# Designing a minibinder for molybdopterin synthase

The target is the molybdopterin synthase catalytic subunit from Agaricomycetes.

Target sequence: MSLKPESSVDASLHTEQVSCVLTHSDLDVQRIIASVQDGAAGATAVFIGTTRNSFKVTRLEYQAYSALAIKTMAAVVQHAIAGASRSEHHTQNSVQPIIKCSVHHRLGSVPIGEPSIVIAVSSPHRKEAFVACEAILEDVKRTAQIWKREYYAGEDESAGEWKANA

Starting binder sequence: RSKRLTLPRPVDADDGVDFDGVAEEMSRELRRRPGIRAVVFVLDGRLLVDFELDPSVSLDDAAPDAMFAFAAALDDSLEERARR

Predicted complex (target, then binder):
């Protein structure tokens, strides 16, 4: 039994450009994508991480140290936005390379086929949107204080394994 | 029975966070747990936890505790730096 289940709570952090959400609720993919729409956006990059049916896994459970994880997620997003702005392909600085970013991560039990993470990034151009989206995904998985436990068919629930979110 | 857990490091930027201090705080937190003896240290820029676990405590039970202890110690360290 985890000593700090109260640490893994819903959290959010929003600015005009950035939305980061940790939630025990189902992720509303359509609403998340809509939230980054903008008239100046020529592209929206989206990543949807879903629980897949691999080798007897029946569900995942996610826990987080939400007080820090939400700050880390926001820092990851800000870093990706700053990286796009400092690209050597943007010497004029006349066009904002990233318009809006949204990162939602689900906590608690996530059944097979349901999304555990949704990232949406809008940009005037597709390259910057995809680069930022991939960078956000990789850095959230590497640095955010979110952990997963896999549960397997034919085993009791105490037999799951906790893993880093990679 | 010794088990080793390698903890992820926050973004590669070394912002002057005292990871030796983080490791010491983690070690103190984990020693307060029944059935867990843990030593936390920095090696080659990574945090490592060496566990000695009582037979009734599995690594799958102890690893979440180490991850939460790390997050709490790091959070405390970052708040102390921000106040300076």
């Amino acid at each position: 039994m985890s000593l700090k289940p109260e640490s893994s709570v819903d959290a959010s952090l929003h600015t005009e450009q950035v939305s980061c959400v940790l939630t025990h609720s189902d992720l509303d993919v359509q609403r998340i994508i809509a939230s980054v729409q903008d008239g100046a956006a020529g592209a929206t990059a989206v990543f949807i991480g879903t629980t897949r049916n691999s080798f007897k896994v029946t569900r995942l459970e996610y826990q987080a140290y939400s007080a820090l994880a939400i700050k880390t997620m926001a820092a990851v997003v800000q870093h990706a936005i700053a990286g796009a702005s400092r690209s050597e392909h943007h010497t004029q600085n006349s066009v904002q390379p990233i318009i809006k970013c949204s990162v939602h991560h689900r906590l608690g039990s996530v059944p097979i086929g349901e999304p555990s993470i949704v990232i949406a990034v809008s940009s005037p151009h597709r390259k910057e949107a995809f680069v930022a989206c991939e960078a956000i995904l990789e850095d959230v998985k590497r640095t955010a204080q979110i952990w997963k436990r896999e549960y397997y068919a034919g085993e009791d629930e105490s037999a799951g394994e906790w893993k880093a979110n990679a | 029975r010794s088990k080793r857990l390698t903890l992820p490091r926050p973004v590669d930027a070394d912002d002057g966070v005292d990871f030796d201090g983080v490791a010491e705080e983690m070690s103190r937190e984990l020693r307060r747990r029944p059935g867990i003896r843990a030593v936390v240290f920095v090696l080659d820029g990574r945090l490592l936890v060496d566990f000695e676990l009582d037979p009734s405590v599995s690594l799958d039970d102890a690893a979440p505790d180490a991850m939460f202890a790390f997050a709490a110690a790091l959070d405390d360290s970052l708040e102390e730096r921000a106040r300076r």

All structures and binding outcomes here are computational predictions, and none has been measured.

## Along the binder's second helix

Trial 1 changes binder Asp60 to Phe, Pro64 to Ala, Ala72 to Glu and Leu74 to Lys. Predicted affinity falls relative to the parent sequence, the best design so far. These second-helix residues originally rest against target Glu161, Trp162, Tyr65 and Leu68, respectively. The variant has no reliable placement, but putting charges against Tyr65 and Leu68 could spoil nonpolar packing.

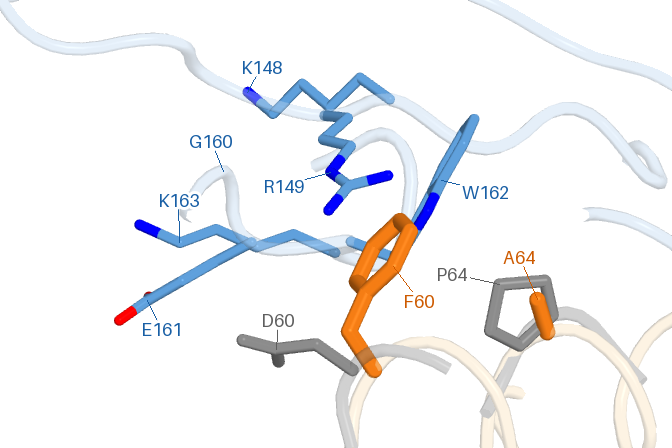
Asp60 to Phe and Pro64 to Ala are overlaid on the parent pose near target Glu161 and Trp162, with old side chains gray, new ones orange and target residues blue. In every panel, a dashed line is a polar contact in that particular model; a bond that most other predictions lack is treated as absent in the text.

Trial 2 changes Glu52 to Asp and Pro64 to Leu. The binder is likely looser than the parent sequence. Glu52, on the binder's third strand, has no lasting target contact, while Pro64 meets target Trp162. The variant's position is uncertain, and the old contacts do not explain the loss.

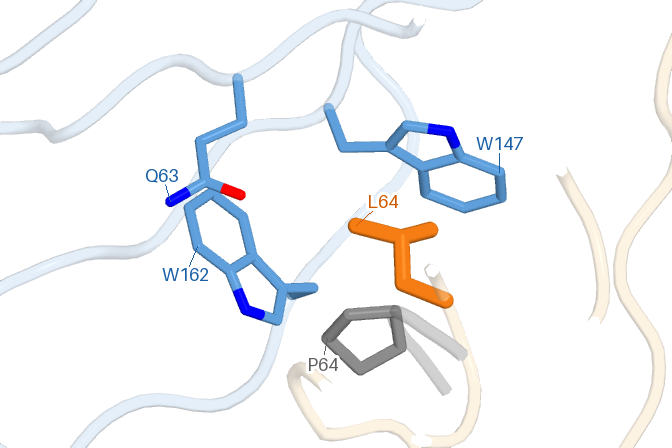
Pro64 to Leu is shown with target Gln63, Trp147 and Trp162.

Trial 3 changes Asp60 to Met, Pro64 to Met and Phe68 to Gly. The variant is predicted to be a worse binder. Phe68 spreads across target Lys4, Ser7, Gln63, Ala64, Tyr65 and Trp147. Glycine removes that ring and tends to destabilize helices, either of which could explain why no dependable pose emerges.

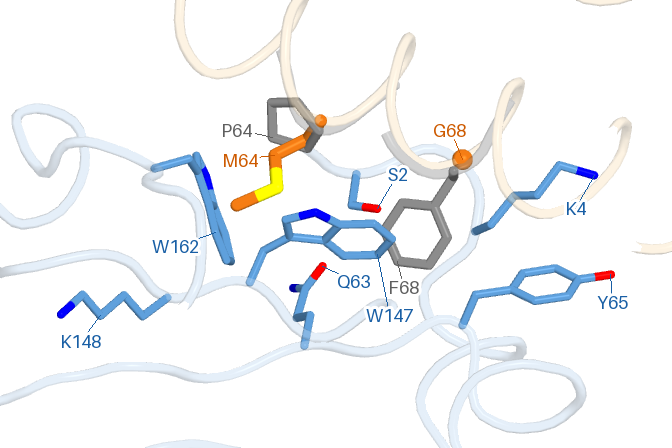
Phe68 to Gly and Pro64 to Met are overlaid on the parent pose near target Tyr65, Trp147 and Trp162.

Trial 4 changes Leu74 to Lys, Asp75 to Asn and Glu79 to Arg. For predicted binding, the combination is detrimental. Asp75 forms a salt bridge with target Lys71, which Glu79 also grazes. The new arrangement is unresolved, but removing two acids and adding two bases plausibly works against that positively charged lysine.

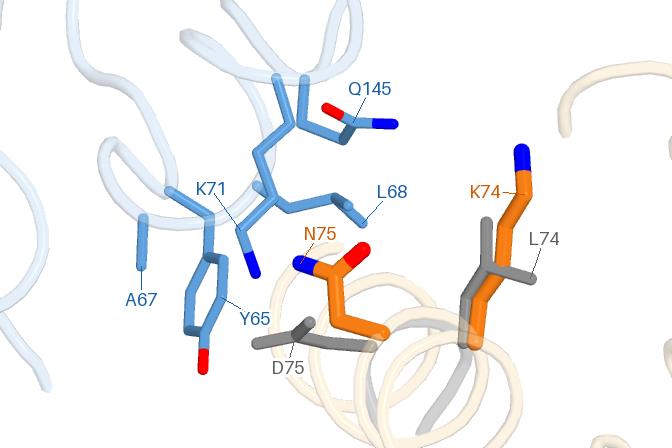
Asp75 to Asn and Leu74 to Lys are overlaid on the parent pose near target Tyr65, Leu68 and Lys71.

Trial 5 examines Asp60 to Ser with Pro64 to Leu. Modelled binding is enhanced, and this variant becomes the parent sequence. Ser60 stays against target Glu161 and adds a hydrogen bond to the backbone of target Trp162. Leu64 reaches both target Trp147 and Trp162, whereas proline meets only the latter. Leucine suits these aromatic surfaces, and serine may relieve repulsion between two acids. Since Leu64 also appears in the unsuccessful trial 2, it does not guarantee a gain.

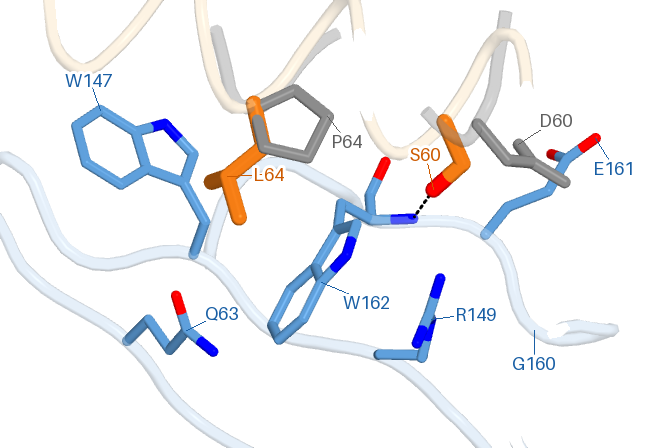
Asp60 to Ser and Pro64 to Leu are shown with target Trp147, Glu161 and Trp162.

Trial 6 changes Met67 to Tyr and Asp75 to Tyr. Given these edits, binding is expected to be greatly diminished. Flexible Met67 lies against target Trp147, and Asp75 pairs with target Lys71. No trustworthy complex forms; two rigid rings may fit poorly, and tyrosine lacks the charge for the salt bridge.

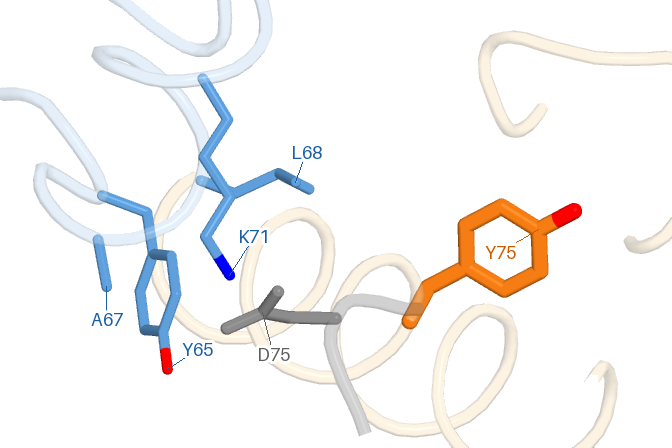
Asp75 to Tyr is overlaid on the parent pose near target Tyr65, Leu68 and Lys71.

Trial 7 changes Asp61 to Glu, Leu64 to Tyr and Phe68 to Glu. Predicted affinity drops sharply. Asp61 only brushes target Met1 and Trp162, but Leu64 and Phe68 both cover target Trp147. Although the new contacts are uncertain, a larger ring and an added charge could each disturb this aromatic patch.

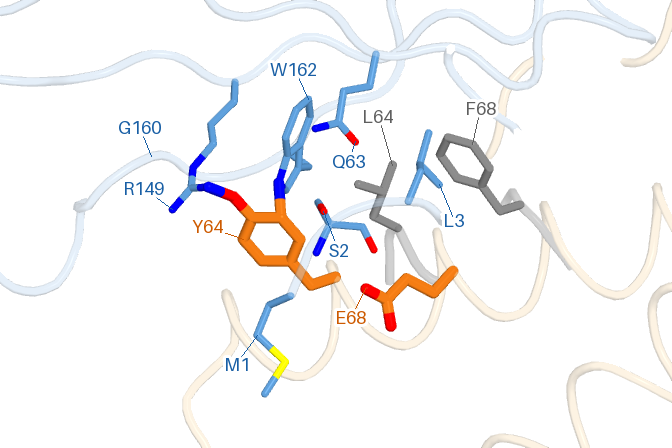
Leu64 to Tyr and Phe68 to Glu are shown with target Gln63, Arg149 and Trp162.

## Opposite target Tyr65 and Leu68, and neighboring sites

Trial 8 changes binder Ala71 to Val and Leu74 to Val. The binder is likely much looser. Val71 keeps alanine's contacts with target Tyr65 and Gln145 and adds target Leu68 and Trp147, but Val74 loses hold of Leu68. The binder shifts, separating its Val11 from Thr143, Ser60 from Glu161 and Leu64 from Trp147. Extra bulk at position 71 may wedge the helix out of place, so local gains can come with losses elsewhere.

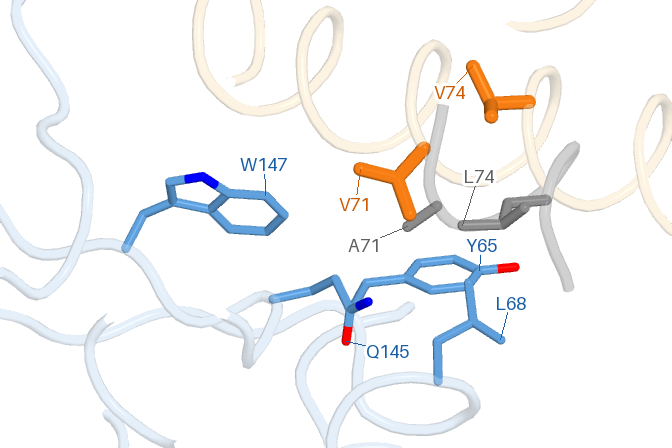
Ala71 to Val and Leu74 to Val are shown with target Tyr65, Leu68, Gln145 and Trp147.

Trial 9 changes Leu64 to Phe, Ala71 to Arg, Leu74 to Tyr and Leu78 to Phe. The variant is predicted to be a far worse binder. The old residues line one helical face, from Leu64 at the target's tryptophans to Leu78, which just reaches target Leu68. Every replacement is larger, so crowding may explain the lack of a credible pose.

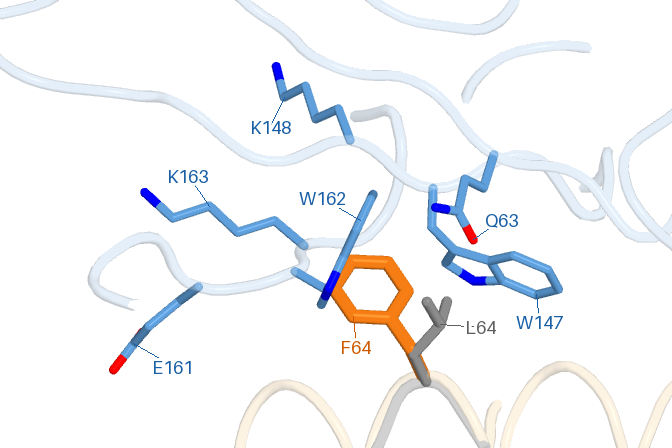
Leu64 to Phe is overlaid on the parent pose near target Trp147 and Trp162.

Trial 10 changes Asp12 to Gln, Asp61 to Tyr, Phe68 to Val and Glu79 to Phe. The set is strongly detrimental to computed binding. Asp12, in a loop, and Asp61 make only glancing contacts. More plausible costs are losing Phe68's broad ring and the salt bridge that Glu79 now makes with target Lys71, though the variant cannot be placed reliably.

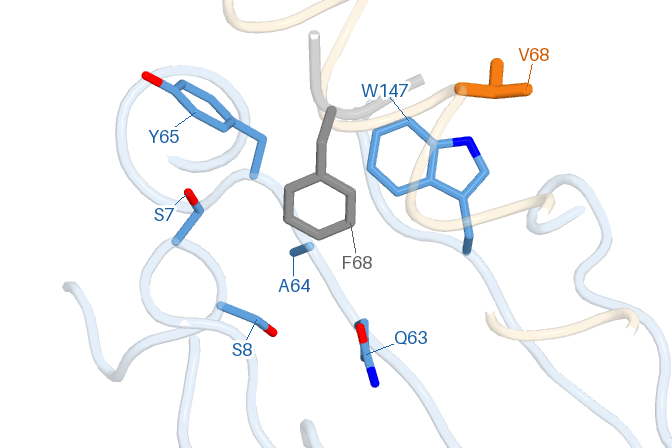
Phe68 to Val is overlaid on the parent pose near target Gln63, Tyr65 and Trp147.

Trial 11 examines Asp61 to Asn with Ala71 to Ser. Predicted binding is greatly diminished. Asp61 is peripheral in the parent sequence, while Ala71 nestles against target Tyr65 and Gln145. A hydroxyl might be hard to accommodate there, but with no dependable pose, the contacts do not explain so large a loss.

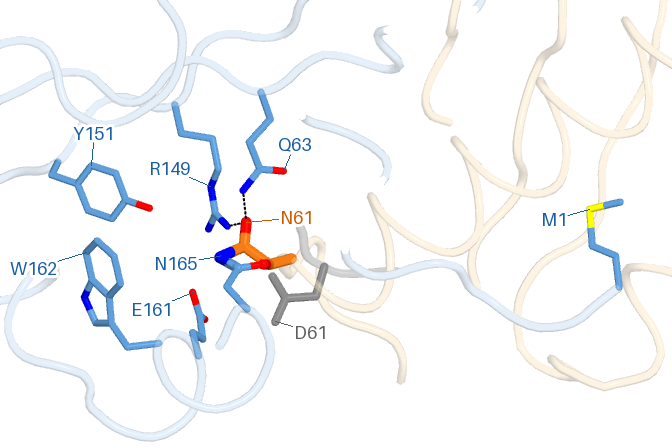
Asp61 to Asn is shown with target Met1, Arg149 and Trp162.

Trial 12 changes Ser60 to Pro, Leu74 to Trp, Leu78 to Ile and Glu79 to Ala. Given these edits, expected binding is weaker. Trp74 still lies against target Leu68, and Ile78 still skims it. Pro60 stays beside target Glu161 but loses the hydrogen bond to Trp162, and Ala79 gives up the salt bridge to target Lys71. Those missing polar links probably contribute.

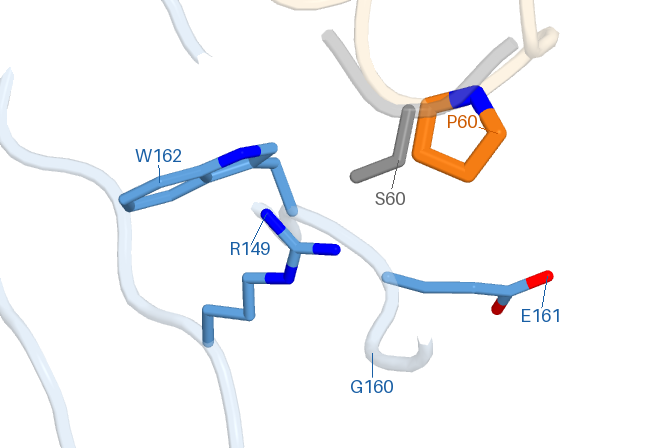
Ser60 to Pro is shown with target Glu161 and Trp162.

Trial 13 changes Met67 to Ile and Leu74 to Phe. Predicted affinity decreases steeply. The old residues contact target Trp147 and Leu68, respectively, and the variant finds no convincing placement. Both replacements remain hydrophobic, which suggests that shape matters as well as chemistry.

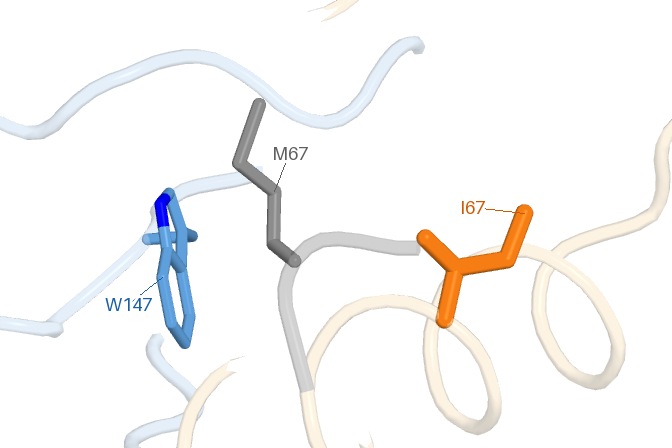
Met67 to Ile is overlaid on the parent pose beside target Trp147.

Trial 14 changes Met67 to Tyr, Phe68 to Asp and Ala71 to Ile. The binder is likely far looser. The three original residues together cover target Tyr65 and Trp147. The new contacts are unresolved, but an acid between two bulkier side chains could disrupt that packing.

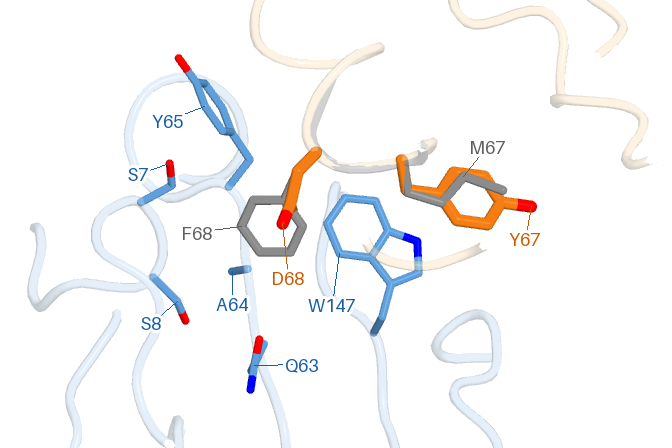
Phe68 to Asp and Met67 to Tyr are overlaid on the parent pose near target Tyr65 and Trp147.

## The loop at binder position 11 and the helix beside it

Trial 15 changes Val11 to Leu, Glu29 to Arg, Ser56 to Lys and Asp76 to Arg. The variant is predicted to be a better binder and becomes the parent sequence. Leu11, like valine, rests on target Thr143. Positions 29 (first helix), 56 (a loop) and 76 (second helix) have no persistent target contact before or after. Added positive charge or a snugger leucine might help, but the contacts leave the gain unexplained.

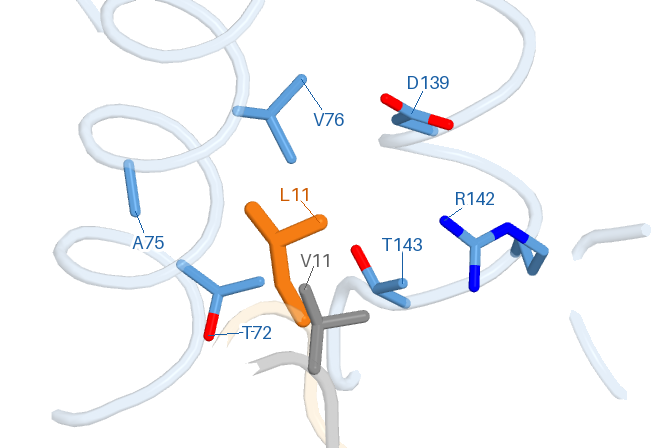
Val11 to Leu is shown with target Val76, Asp139 and Thr143.

Trial 16 changes Leu11 to Phe, Ala63 to Gly and Phe68 to His. For modelled binding the set is beneficial, and it is carried forward. Phe11 extends beyond target Thr143 to Ala75, Val76, His79 and Asp139, apparently filling space between target helices. His68 gives up much of phenylalanine's packing but keeps a ring on target Trp147 and hydrogen-bonds to target Gln63. Binder position 63, in the second helix, stays out of steady contact. No edit can be credited alone.

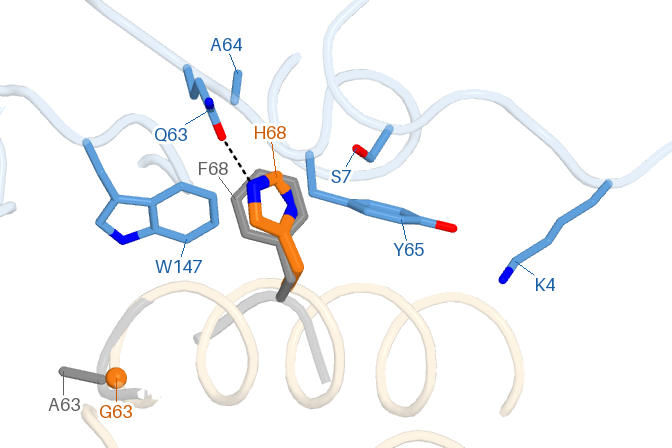
Phe68 to His and Ala63 to Gly are shown with target Gln63, Tyr65 and Trp147.

Trial 17 examines Phe11 to Leu, Ala71 to Lys, Ala72 to Ser and Asp75 to Glu. Predicted binding is greatly diminished. The binder adopts a different pose, in which Leu11 and Ser72 lose steady contact. Lys71 of the binder leaves target Tyr65 and hydrogen-bonds to the backbone of target Lys141 and Ala144. Glu75 trades the salt bridge for a hydrogen bond to target Trp147. Leu11 is compatible with the earlier pose, so the helix edits are likelier causes of the move.

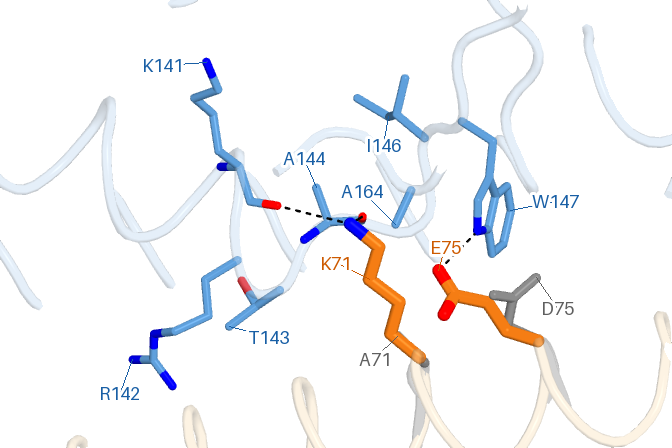
Ala71 to Lys and Asp75 to Glu are shown near target Lys141, Ala144 and Trp147, with the old binder overlaid on the new pose.

## The whole interface

The best design is the trial 16 variant, which also carries the edits from trials 5 and 15. It is predicted to bind far better than the start, with a confidently modelled interface.

Final binder sequence: RSKRLTLPRPFDADDGVDFDGVAEEMSRRLRRRPGIRAVVFVLDGRLLVDFELDPKVSLSDAGLDAMHAFAAALDRSLEERARR

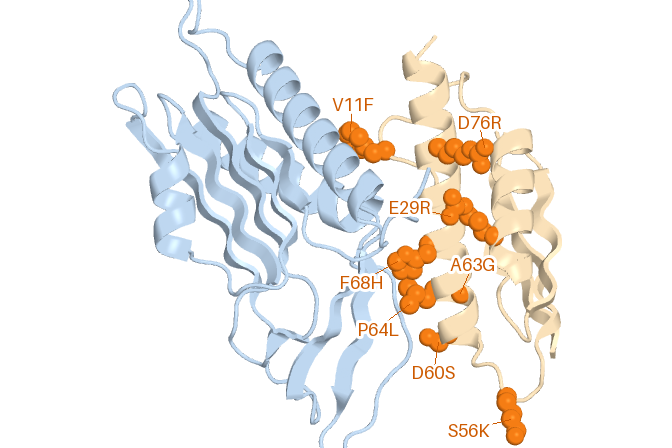
The final complex shows the target in pale blue and the binder in pale orange, with side chains that differ from the start as orange spheres.

The predictions favor a binder helix whose leucine at 64 and methionine at 67 cover the target's tryptophans, with a ring at 68 against Trp147; histidine there can also bond to target Gln63. They favor small alanines at 71 and 72 against target Tyr65, and leucine at 74 against target Leu68. Polar contacts flank this core. Binder Ser60 hydrogen-bonds to target Glu161 and Trp162, Asp61 pairs with target Arg149 in the final model, and Asp75 and Glu79 pair with target Lys71. In the loop, a large aromatic residue at 11 reaches between the target's helices.

The predictions disfavor variants that enlarge binder position 71, remove the ring at 68, put charge into the nonpolar core or strip the acids facing target Lys71. Because every trial combines edits, these preferences are inferred from groups of changes.